Q: The target is glutaredoxin: MQPVEIYTQPRCGFCTAALRLLASKGAAVTEHDVSRTPGKRAEMMQRANGRRTTPQIFIGPTHVGGCDDLFALEDAGKLDALLRG

The starting antibody Fv, with its heavy chain (HC) and light chain (LC) each numbered sequentially, is: VH: EVQLLESGGGLVQPGGSLRLSCAASGFTLDRLEVSWVRQAPGKGLEWVSSIYGGGGLIYYADSVKGRFTISRDNSKNTLYLQMNSLRAEDTAVYYCARWSVFRFLKRKQDQVWGQGTTVTVSS VL: QAVLTQPASLSASPGASASLTCTLRSGISVGSLSIYWYQQKPGSPPQYLLRYKDELYKQQGSGVPSRFSGSKDASANAGILLISGLQSEDEADYYCMIGNAEDDVFGGGTKLTVL

Modelled complex:
């Protein structure tokens, strides 16, 4: 399984939905809370091509995007293979 | 109105190259799932290539891997398909499409298809 | 063996129902996949009809009449497009599609004739 990184913030419904989907796959998820850790929002924006919204999701070297993008991959049958690498 | 318009098709010899364009109007291609699908004369639909996610995921059918390259230029709101080392079996009408996938904010979303551009690979 | 198998043709009478099947190859379970359906009339691009994974994850295409619906037959390992109240304009080619790992795969299509 490829490592997963997700940038989140408190009270983010899309973040919760993304985490639930990733958990349902047994993914090894590292969560970066952009509201609690200084510099994490800037780090997210740099890695996510300037995107400011949460969540931002990375599977291995691949920037998947946000919650909508993650669920689009699941709906298209692409997520399991991406997680395997 | 929402449209996709393909162009760049034509007659080409085996081993040649063509670049197809798909111009979007009425919506922005950025971050959308977009695809090329082809249909040989008298045959069914065959998926060729797609861009998923924010543009970081690109997939190709085995029949075109290494020969075709999909790309998107967001400043021109245009999807491209570079086709190299063309073969007779690549002869088809090529459609571009915006996929309809699950969205939290818009659960009911049409796919948008272009009218197609014809590629003929013949000696 | 083809990933998706559709009967080449199907006929039905106006006002009746048609059940179009899309059977997945052994080793690929229909239960875990969204099945996408398309209609194509001669000289026209394909038109998206709907997708169906289950009752929680389904979507009707915009402007597609409710008499078009999706379902699955798990025992046959197949997706189903049901068209009720058949009309003459429903005469067309119908394709199913799935995502299969790194590929998107279309079935061979069914020509529906309305007699």
């Amino acid at each position: 399984m490829q490592p997963v990184e997700i940038y989140t913030q408190p009270r983010c419904g899309f973040c919760t939905a993304a985490l639930r989907l990733l958990a349902s796959k047994g993914a090894a998820v590292t969560e970066h809370d952009v509201s609690r850790t200084p510099g994490k929002r800037a780090e997210m924006m740099q890695r996510a091509n300037g995107r400011r919204t949460t969540p931002q999701i990375f599977i291995g070297p691949t920037h998947v995007g946000g919650c909508d993008d993650l669920f689009a991959l699941e709906d298209a049958g692409k997520l399991d293979a991406l997680l395997r690498g | 109105e929402v449209q996709l318009l393909e162009s760049g098709g034509g007659l080409v010899q085996p081993g040649g190259s063509l670049r197809l364009s798909c111009a979007a109007s009425g919506f922005t291609l950025d971050r959308l799932e977009v695809s090329w699908v082809r249909q040989a004369p008298g045959k069914g639909l065959e998926w060729v290539s797609s861009i998923y996610g924010g543009g970081g995921l690109i997939y190709y059918a085995d029949s075109v891997k290494g020969r075709f390259t999909i790309s998107r230029d967001n400043s021109k709101n245009t999807l491209y398909l570079q086709m190299n080392s063309l073969r007779a079996e690549d002869t088809a009408v090529y459609y571009c499409a915006r996929w309809s996938v699950f969205r939290f904010l818009k659960r009911k979303q049409d796919q948008v298809w272009g009218q197609g551009t014809t590629v003929t690979v013949s000696s | 063996q083809a990933v998706l198998t559709q009967p080449a043709s199907l006929s039905a009478s106006p006002g009746a129902s048609a059940s179009l099947t899309c059977t997945l190859r052994s080793g690929i379970s229909v239960g875990s996949l969204s099945i996408y359906w398309y209609q194509q009339k001669p000289g026209s691009p394909p038109q998206y009809l709907l997708r169906y994974k289950d009752e929680l994850y389904k979507q009707q295409g915009s402007g597609v009449p409710s008499r078009f619906s999706g379902s699955k037959d798990a025992s046959a390992n197949a997706g189903i497009l049901l068209i009720s109240g058949l009309q003459s304009e429903d005469e067309a080619d119908y394709y199913c599609m799935i995502g299969n790992a790194e590929d998107d795969v279309f079935g061979g299509g069914t020509k529906l004739t309305v007699l």

A: Every structure and outcome here reflects a computed view of the interface, not a laboratory measurement.

Q: After HC Y52V, how well does this antibody bind?

A: Probably far less well than before. In CDR-H2, HC Tyr52 rests against target Leu73, Ala76 and Lys78. With valine, no reliable binding pose emerges, which suggests that a short, branched side chain cannot replace the ring across this patch.

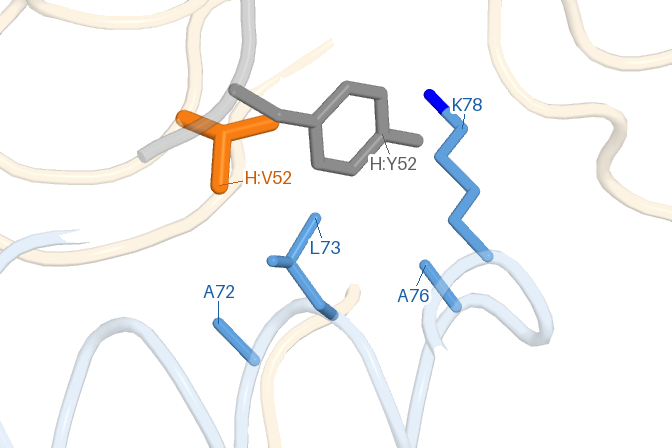
HC Y52V is shown with the old side chain in grey, the new one in orange, and target Ala72, Leu73, Ala76 and Lys78 in blue. In every panel, a dashed line is a polar contact in that particular model; some don't hold up in repeat predictions, and the text doesn't count them.

Q: Does LC G99A compromise recognition of the target?

A: Yes, predicted recognition is severely compromised. LC Gly99, in CDR-L3, only grazes target Ala76 and Gly77, yet the alanine design cannot be placed with confidence. Those faint contacts do not explain so large a loss.

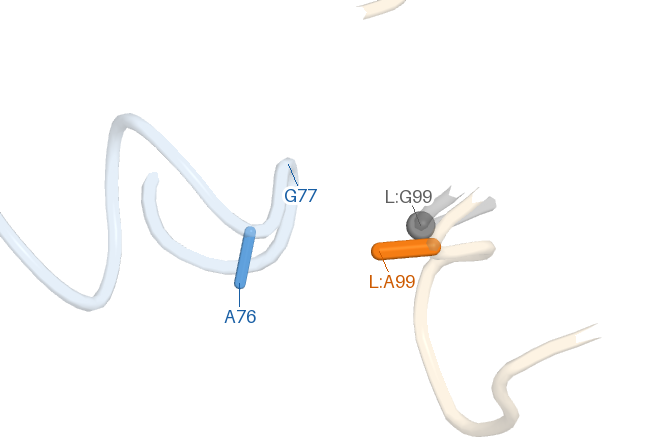
LC G99A is shown with target Ala76 and Gly77.

Q: Compared with the running best, does HC V101W improve binding?

A: No, predicted binding is on a par. HC Val101 in CDR-H3 touches target Ala72, and tryptophan also reaches target Asp75. A backbone hydrogen bond to target Lys78 shifts from LC Ala101 to LC Asn100. The starting design remains the running best.

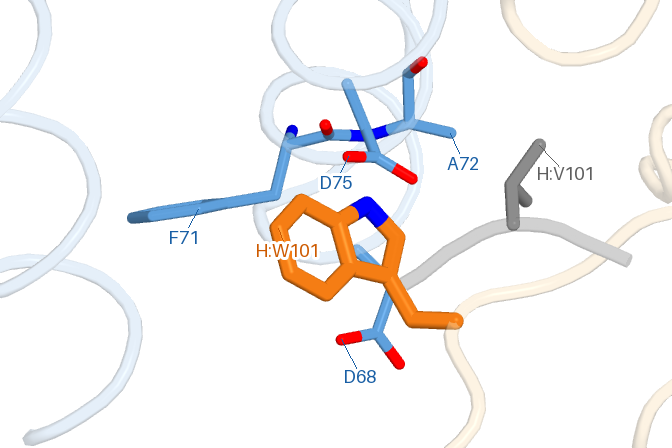
HC V101W is shown with target Asp68, Phe71, Ala72 and Asp75.

Q: Would you expect HC F102R to destabilise the complex?

A: No, the complex is predicted to be stabilised. HC Phe102 in CDR-H3 lies against target Phe71 and Asp75, with a backbone hydrogen bond to the latter. Arginine instead forms salt bridges with target Asp68 and Asp69 and touches target Ala72, so its positive charge seems to suit this acidic helix.

Its neighbours adjust too. HC Arg103 gains contact with target Phe71 and a salt bridge to target Asp75, while HC Val101 leaves target Ala72. HC Phe104 loses target Ala17 and trades its hydrogen bond to target Asp68 for packing. The mutation is carried forward.

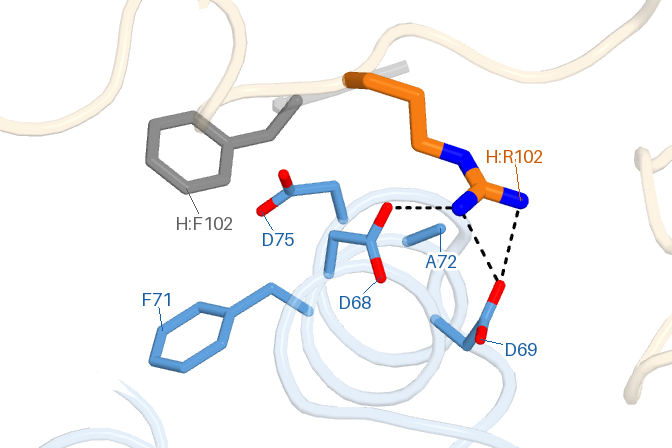
HC F102R is shown with target Asp68, Asp69, Phe71, Ala72 and Asp75.

Q: Does LC D103S retain, exceed or fall short of the binding of the running best?

A: It is predicted to retain it. Aspartate and serine at this CDR-L3 position both make a backbone hydrogen bond to target Lys78, which may be why the swap matters little. It is not adopted.

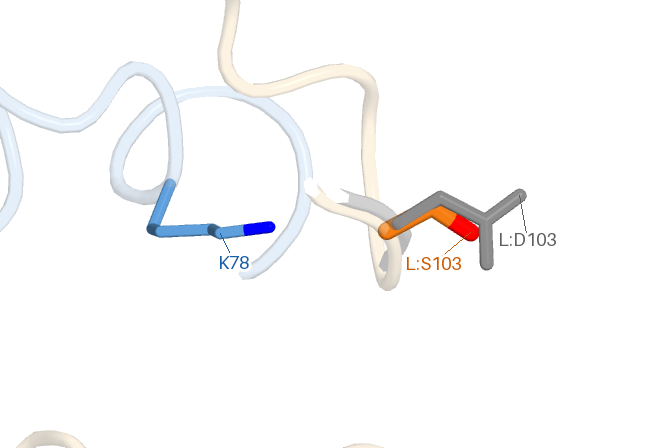
LC D103S is shown with target Lys78.

Q: Up, down or flat: binding after HC R103G?

A: Down, in the prediction. Glycine gives up the salt bridge to target Asp75 and the packing against target Phe71, and HC Arg102 loses its bridge to target Asp68. HC Arg103 probably both grips the helix and helps position its neighbour.

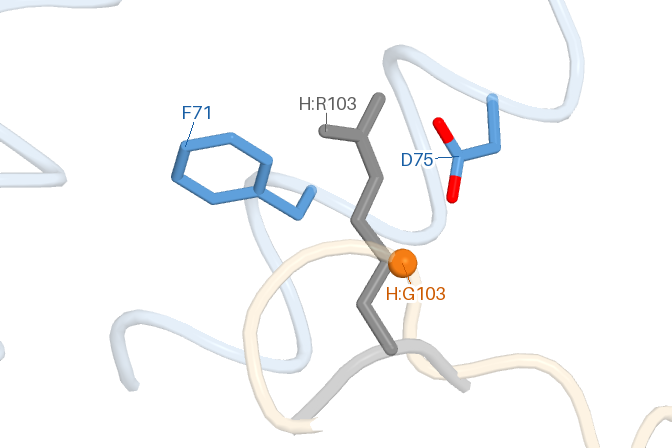
HC R103G is shown with target Phe71 and Asp75.

Q: How well does the antibody bind after HC G53D?

A: Less well than before, the prediction suggests. HC Gly53 in CDR-H2 skims target Thr62, His63, Val64 and Leu73. Aspartate gains a salt bridge to target Arg51, but HC Arg102 loses its packing against target Asp69, and a backbone hydrogen bond to target Lys78 changes partners. The new charge pair apparently does not repay the rearrangement.

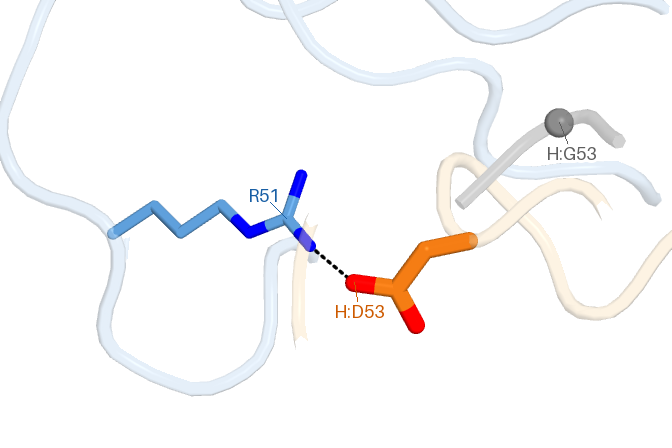
HC G53D is shown with target Arg51, the old binder laid onto the new pose.

Q: Does HC Y52L compromise recognition?

A: Yes, modelled recognition is compromised. Leucine keeps the tyrosine's contacts with target Leu73 and Lys78 but misses target Ala76. Hydrophobic character alone seems insufficient without the broad ring.

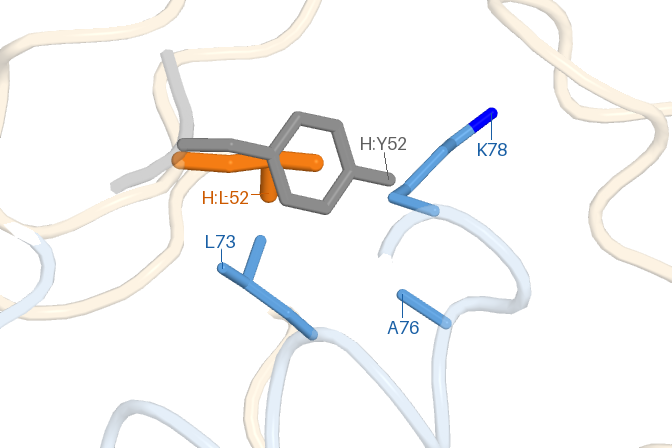
HC Y52L is shown with target Leu73, Ala76 and Lys78.

Q: Against the running best, does LC G99L improve binding?

A: Yes, predicted binding improves. Where glycine only brushes the surface, leucine settles against target Ala76, a natural nonpolar partner. HC Val101 regains target Ala72, LC Tyr57 meets target Asp75, and the LC Asn100 backbone bonds to target Lys78. HC Glu33 also no longer sits near the like charge of target Asp69.

In exchange, HC Phe104 loses target Phe14, and LC Tyr36 loses a hydrogen bond to the backbone of target Asp75. Since alanine fares badly here in the starting design, the benefit may depend on leucine's reach or on the changed background. This becomes the running best.

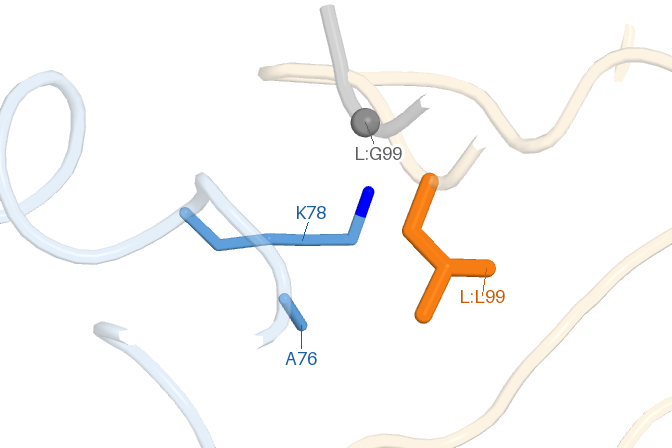
LC G99L is shown with target Ala76 and Lys78.

Q: Would you expect LC L33Y to destabilise the complex?

A: No, computed stability stays about the same. Neither residue at this CDR-L1 position makes lasting contact with the target, and the mutation is not kept.

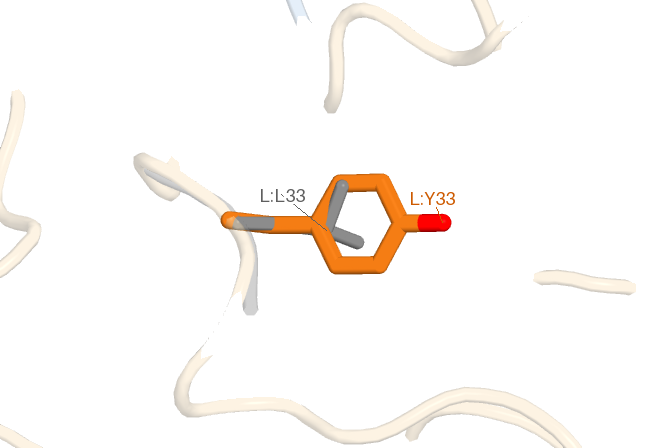
LC L33Y is shown with no target residue close enough to draw.

Q: Does HC Y52D retain, exceed or fall short of the running best?

A: It is predicted to fall far short, with no dependable pose. A short, charged side chain probably cannot cover target Leu73 and Ala76 as tyrosine does, even with the positive target Lys78 nearby.

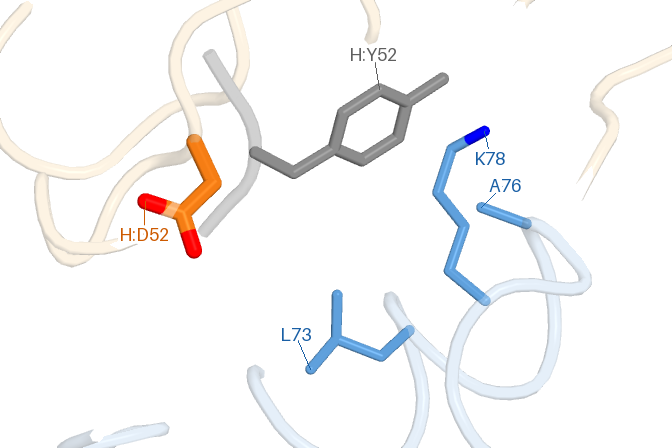
HC Y52D is laid onto the earlier design's pose, with target Leu73, Ala76 and Lys78.

Q: Up, down or flat: binding after HC V101W on the present running best?

A: Sharply down, by prediction. Valine touches target Ala72, whereas tryptophan now finds no stable contact. LC Asp103 loses its backbone hydrogen bond to target Lys78, although HC Phe104 regains target Phe14. The same mutation is neutral in the starting design, so the two adopted since may leave less room for bulk.

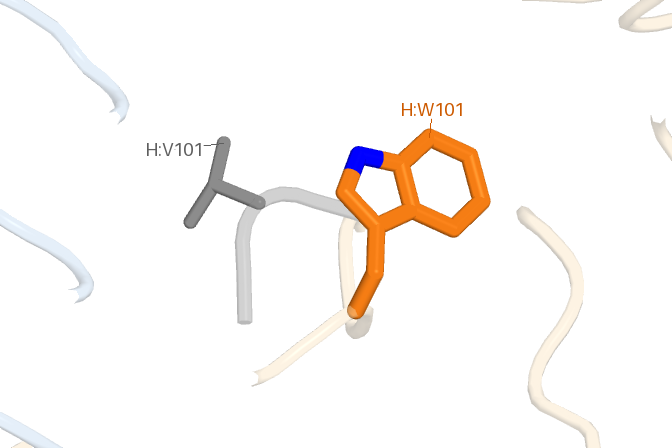
HC V101W is shown with the old binder laid onto the new pose and no target residue within drawing range.

Q: After HC K108L, how well does the antibody bind?

A: It is expected to bind better than before. Neither lysine nor leucine at this CDR-H3 position holds on to the target. However, HC Val101 adds contacts with target Asp75 and Ala76, and LC Tyr57 gains a hydrogen bond to target Asp75. The effect looks indirect, perhaps through the shape of the loop. The mutation is carried forward.

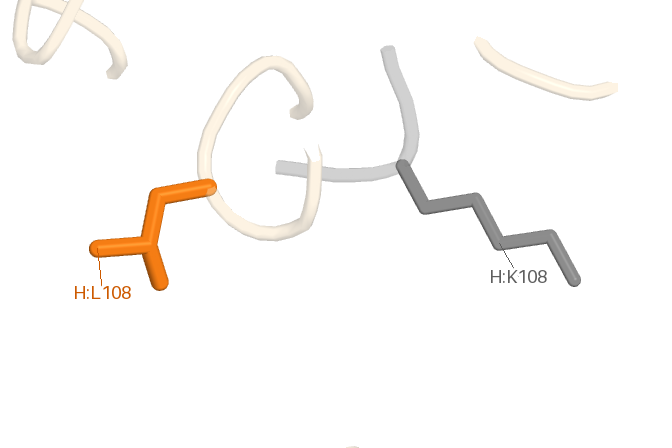
HC K108L is shown with the old binder laid onto the new pose and no target residue near enough to draw.

Q: Does HC Y52L compromise recognition in this background?

A: Yes, predicted recognition suffers badly. Tyrosine here lies against target Ala76 and Lys78, and the leucine design has no convincing pose. The interface still appears to depend on the ring.

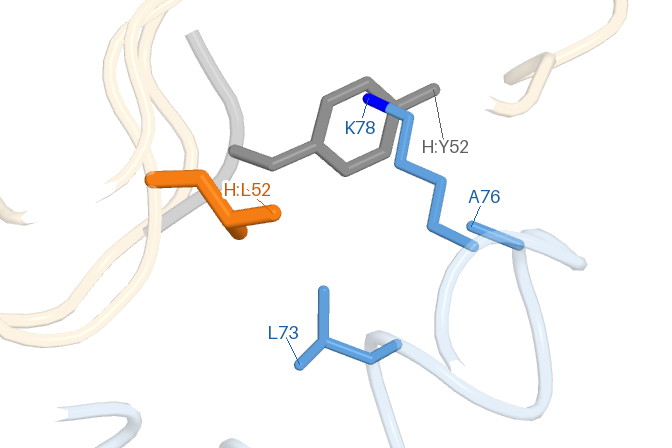
HC Y52L is shown beside target Leu73, Ala76 and Lys78.

Q: Compared with the running best, does HC K106G improve binding?

A: No, predicted binding declines. Neither residue at this CDR-H3 position consistently touches the target, so the contacts offer no explanation. Glycine might make the loop too flexible.

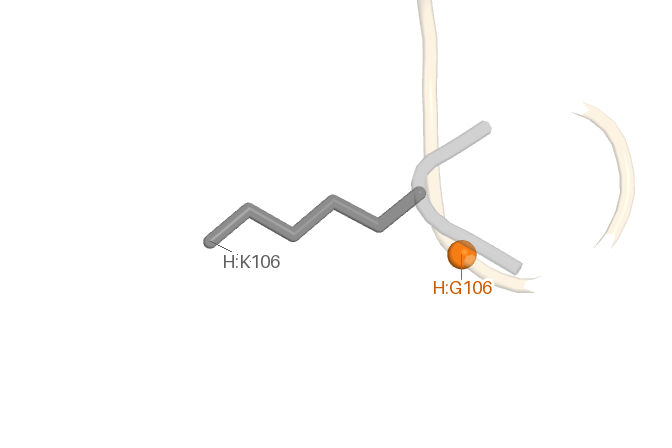
HC K106G is shown with no target residue within drawing range.

Q: Would you expect HC E33L to destabilise the complex?

A: Yes, the modelled complex is greatly destabilised, leaving no trustworthy pose. HC Glu33 in CDR-H1 only brushes target Ala72, too little to account for the loss. It may instead support the surrounding antibody loops.

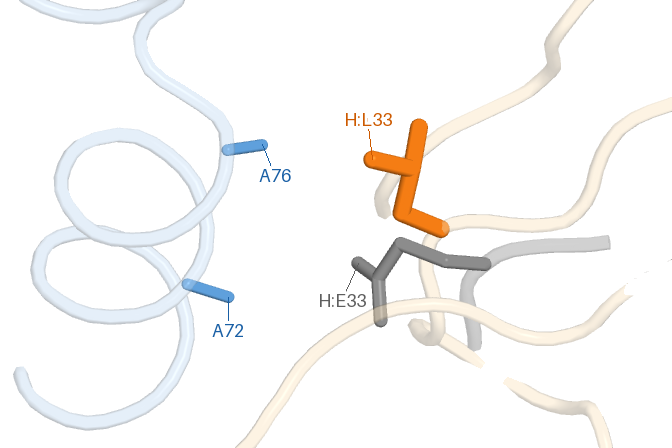
HC E33L is shown with target Ala72 and Ala76.

Q: Does HC G55S retain, exceed or fall short of the running best?

A: It roughly retains the predicted binding. HC Gly55 in CDR-H2 shares a backbone-to-backbone hydrogen bond with target Val64, whereas serine only skims target Thr62, His63 and Val64. That bond seems dispensable, but the running best keeps glycine.

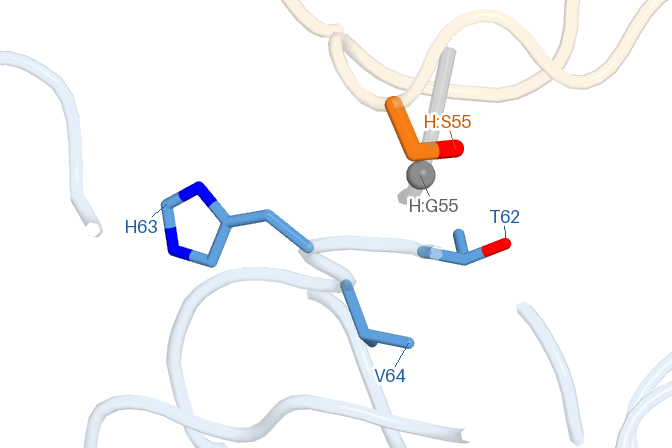
HC G55S is shown with target Thr62, His63 and Val64.

Q: Up, down or flat: binding after HC S100P?

A: Far down, as computed. Neither residue at this CDR-H3 position engages the target steadily. With proline, though, HC Val101 loses target Asp75 and Ala76, HC Phe104 loses target Asp68, and HC Glu33 again lies near target Asp69. Proline's constrained backbone plausibly bends the loop out of position.

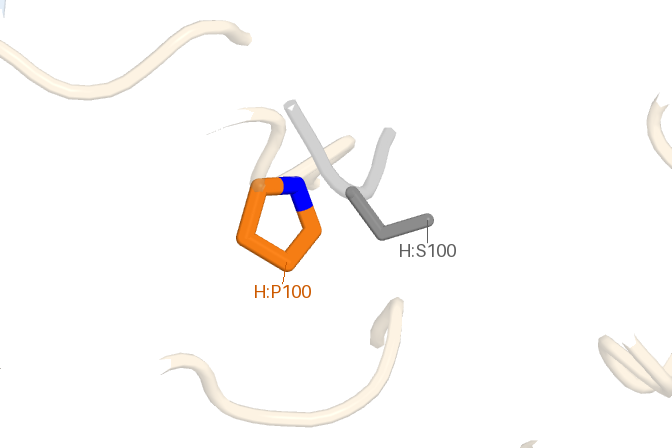
HC S100P is shown with no target residue near enough to draw.

Q: Which design is best overall?

A: The one combining HC F102R, HC K108L and LC G99L, which has a confidently modelled interface and is predicted to bind far better than the start: VH: EVQLLESGGGLVQPGGSLRLSCAASGFTLDRLEVSWVRQAPGKGLEWVSSIYGGGGLIYYADSVKGRFTISRDNSKNTLYLQMNSLRAEDTAVYYCARWSVRRFLKRLQDQVWGQGTTVTVSS VL: QAVLTQPASLSASPGASASLTCTLRSGISVGSLSIYWYQQKPGSPPQYLLRYKDELYKQQGSGVPSRFSGSKDASANAGILLISGLQSEDEADYYCMILNAEDDVFGGGTKLTVL

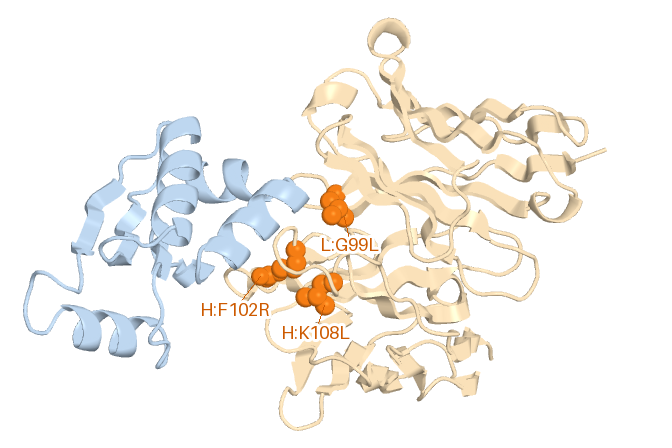
The whole final complex is shown with the target in pale blue, the binder in pale orange, and the side chains that differ from the start as orange spheres.

Q: What does this target want from a binder?

A: The predictions favour positive side chains facing its acidic helix: HC Arg102 for target Asp68 and Asp69, and HC Arg103 for target Asp75, which also hydrogen-bonds to LC Tyr57. Alongside them, HC Phe104 covers target Asp68 and Phe71.

Around target Ala72 and Ala76, they favour well-fitted nonpolar packing from a compact HC Val101, from LC Leu99 and from the ring of HC Tyr52, which outperforms valine, leucine and aspartate. Target Lys78 is held by HC Tyr52 and HC Tyr59, a salt bridge from LC Asp104, and backbone hydrogen bonds from CDR-L3. Away from the contacts, leucine is preferred over lysine at HC position 108.

The predictions argue against replacing HC Tyr52 with something smaller, stripping the side chain from HC Arg103, or adding HC V101W once the interface has shifted. They also disfavour HC G53D despite its new salt bridge. Finally, little contact does not make a position free to change: HC E33L, HC S100P, HC K106G and LC G99A all weaken predicted binding.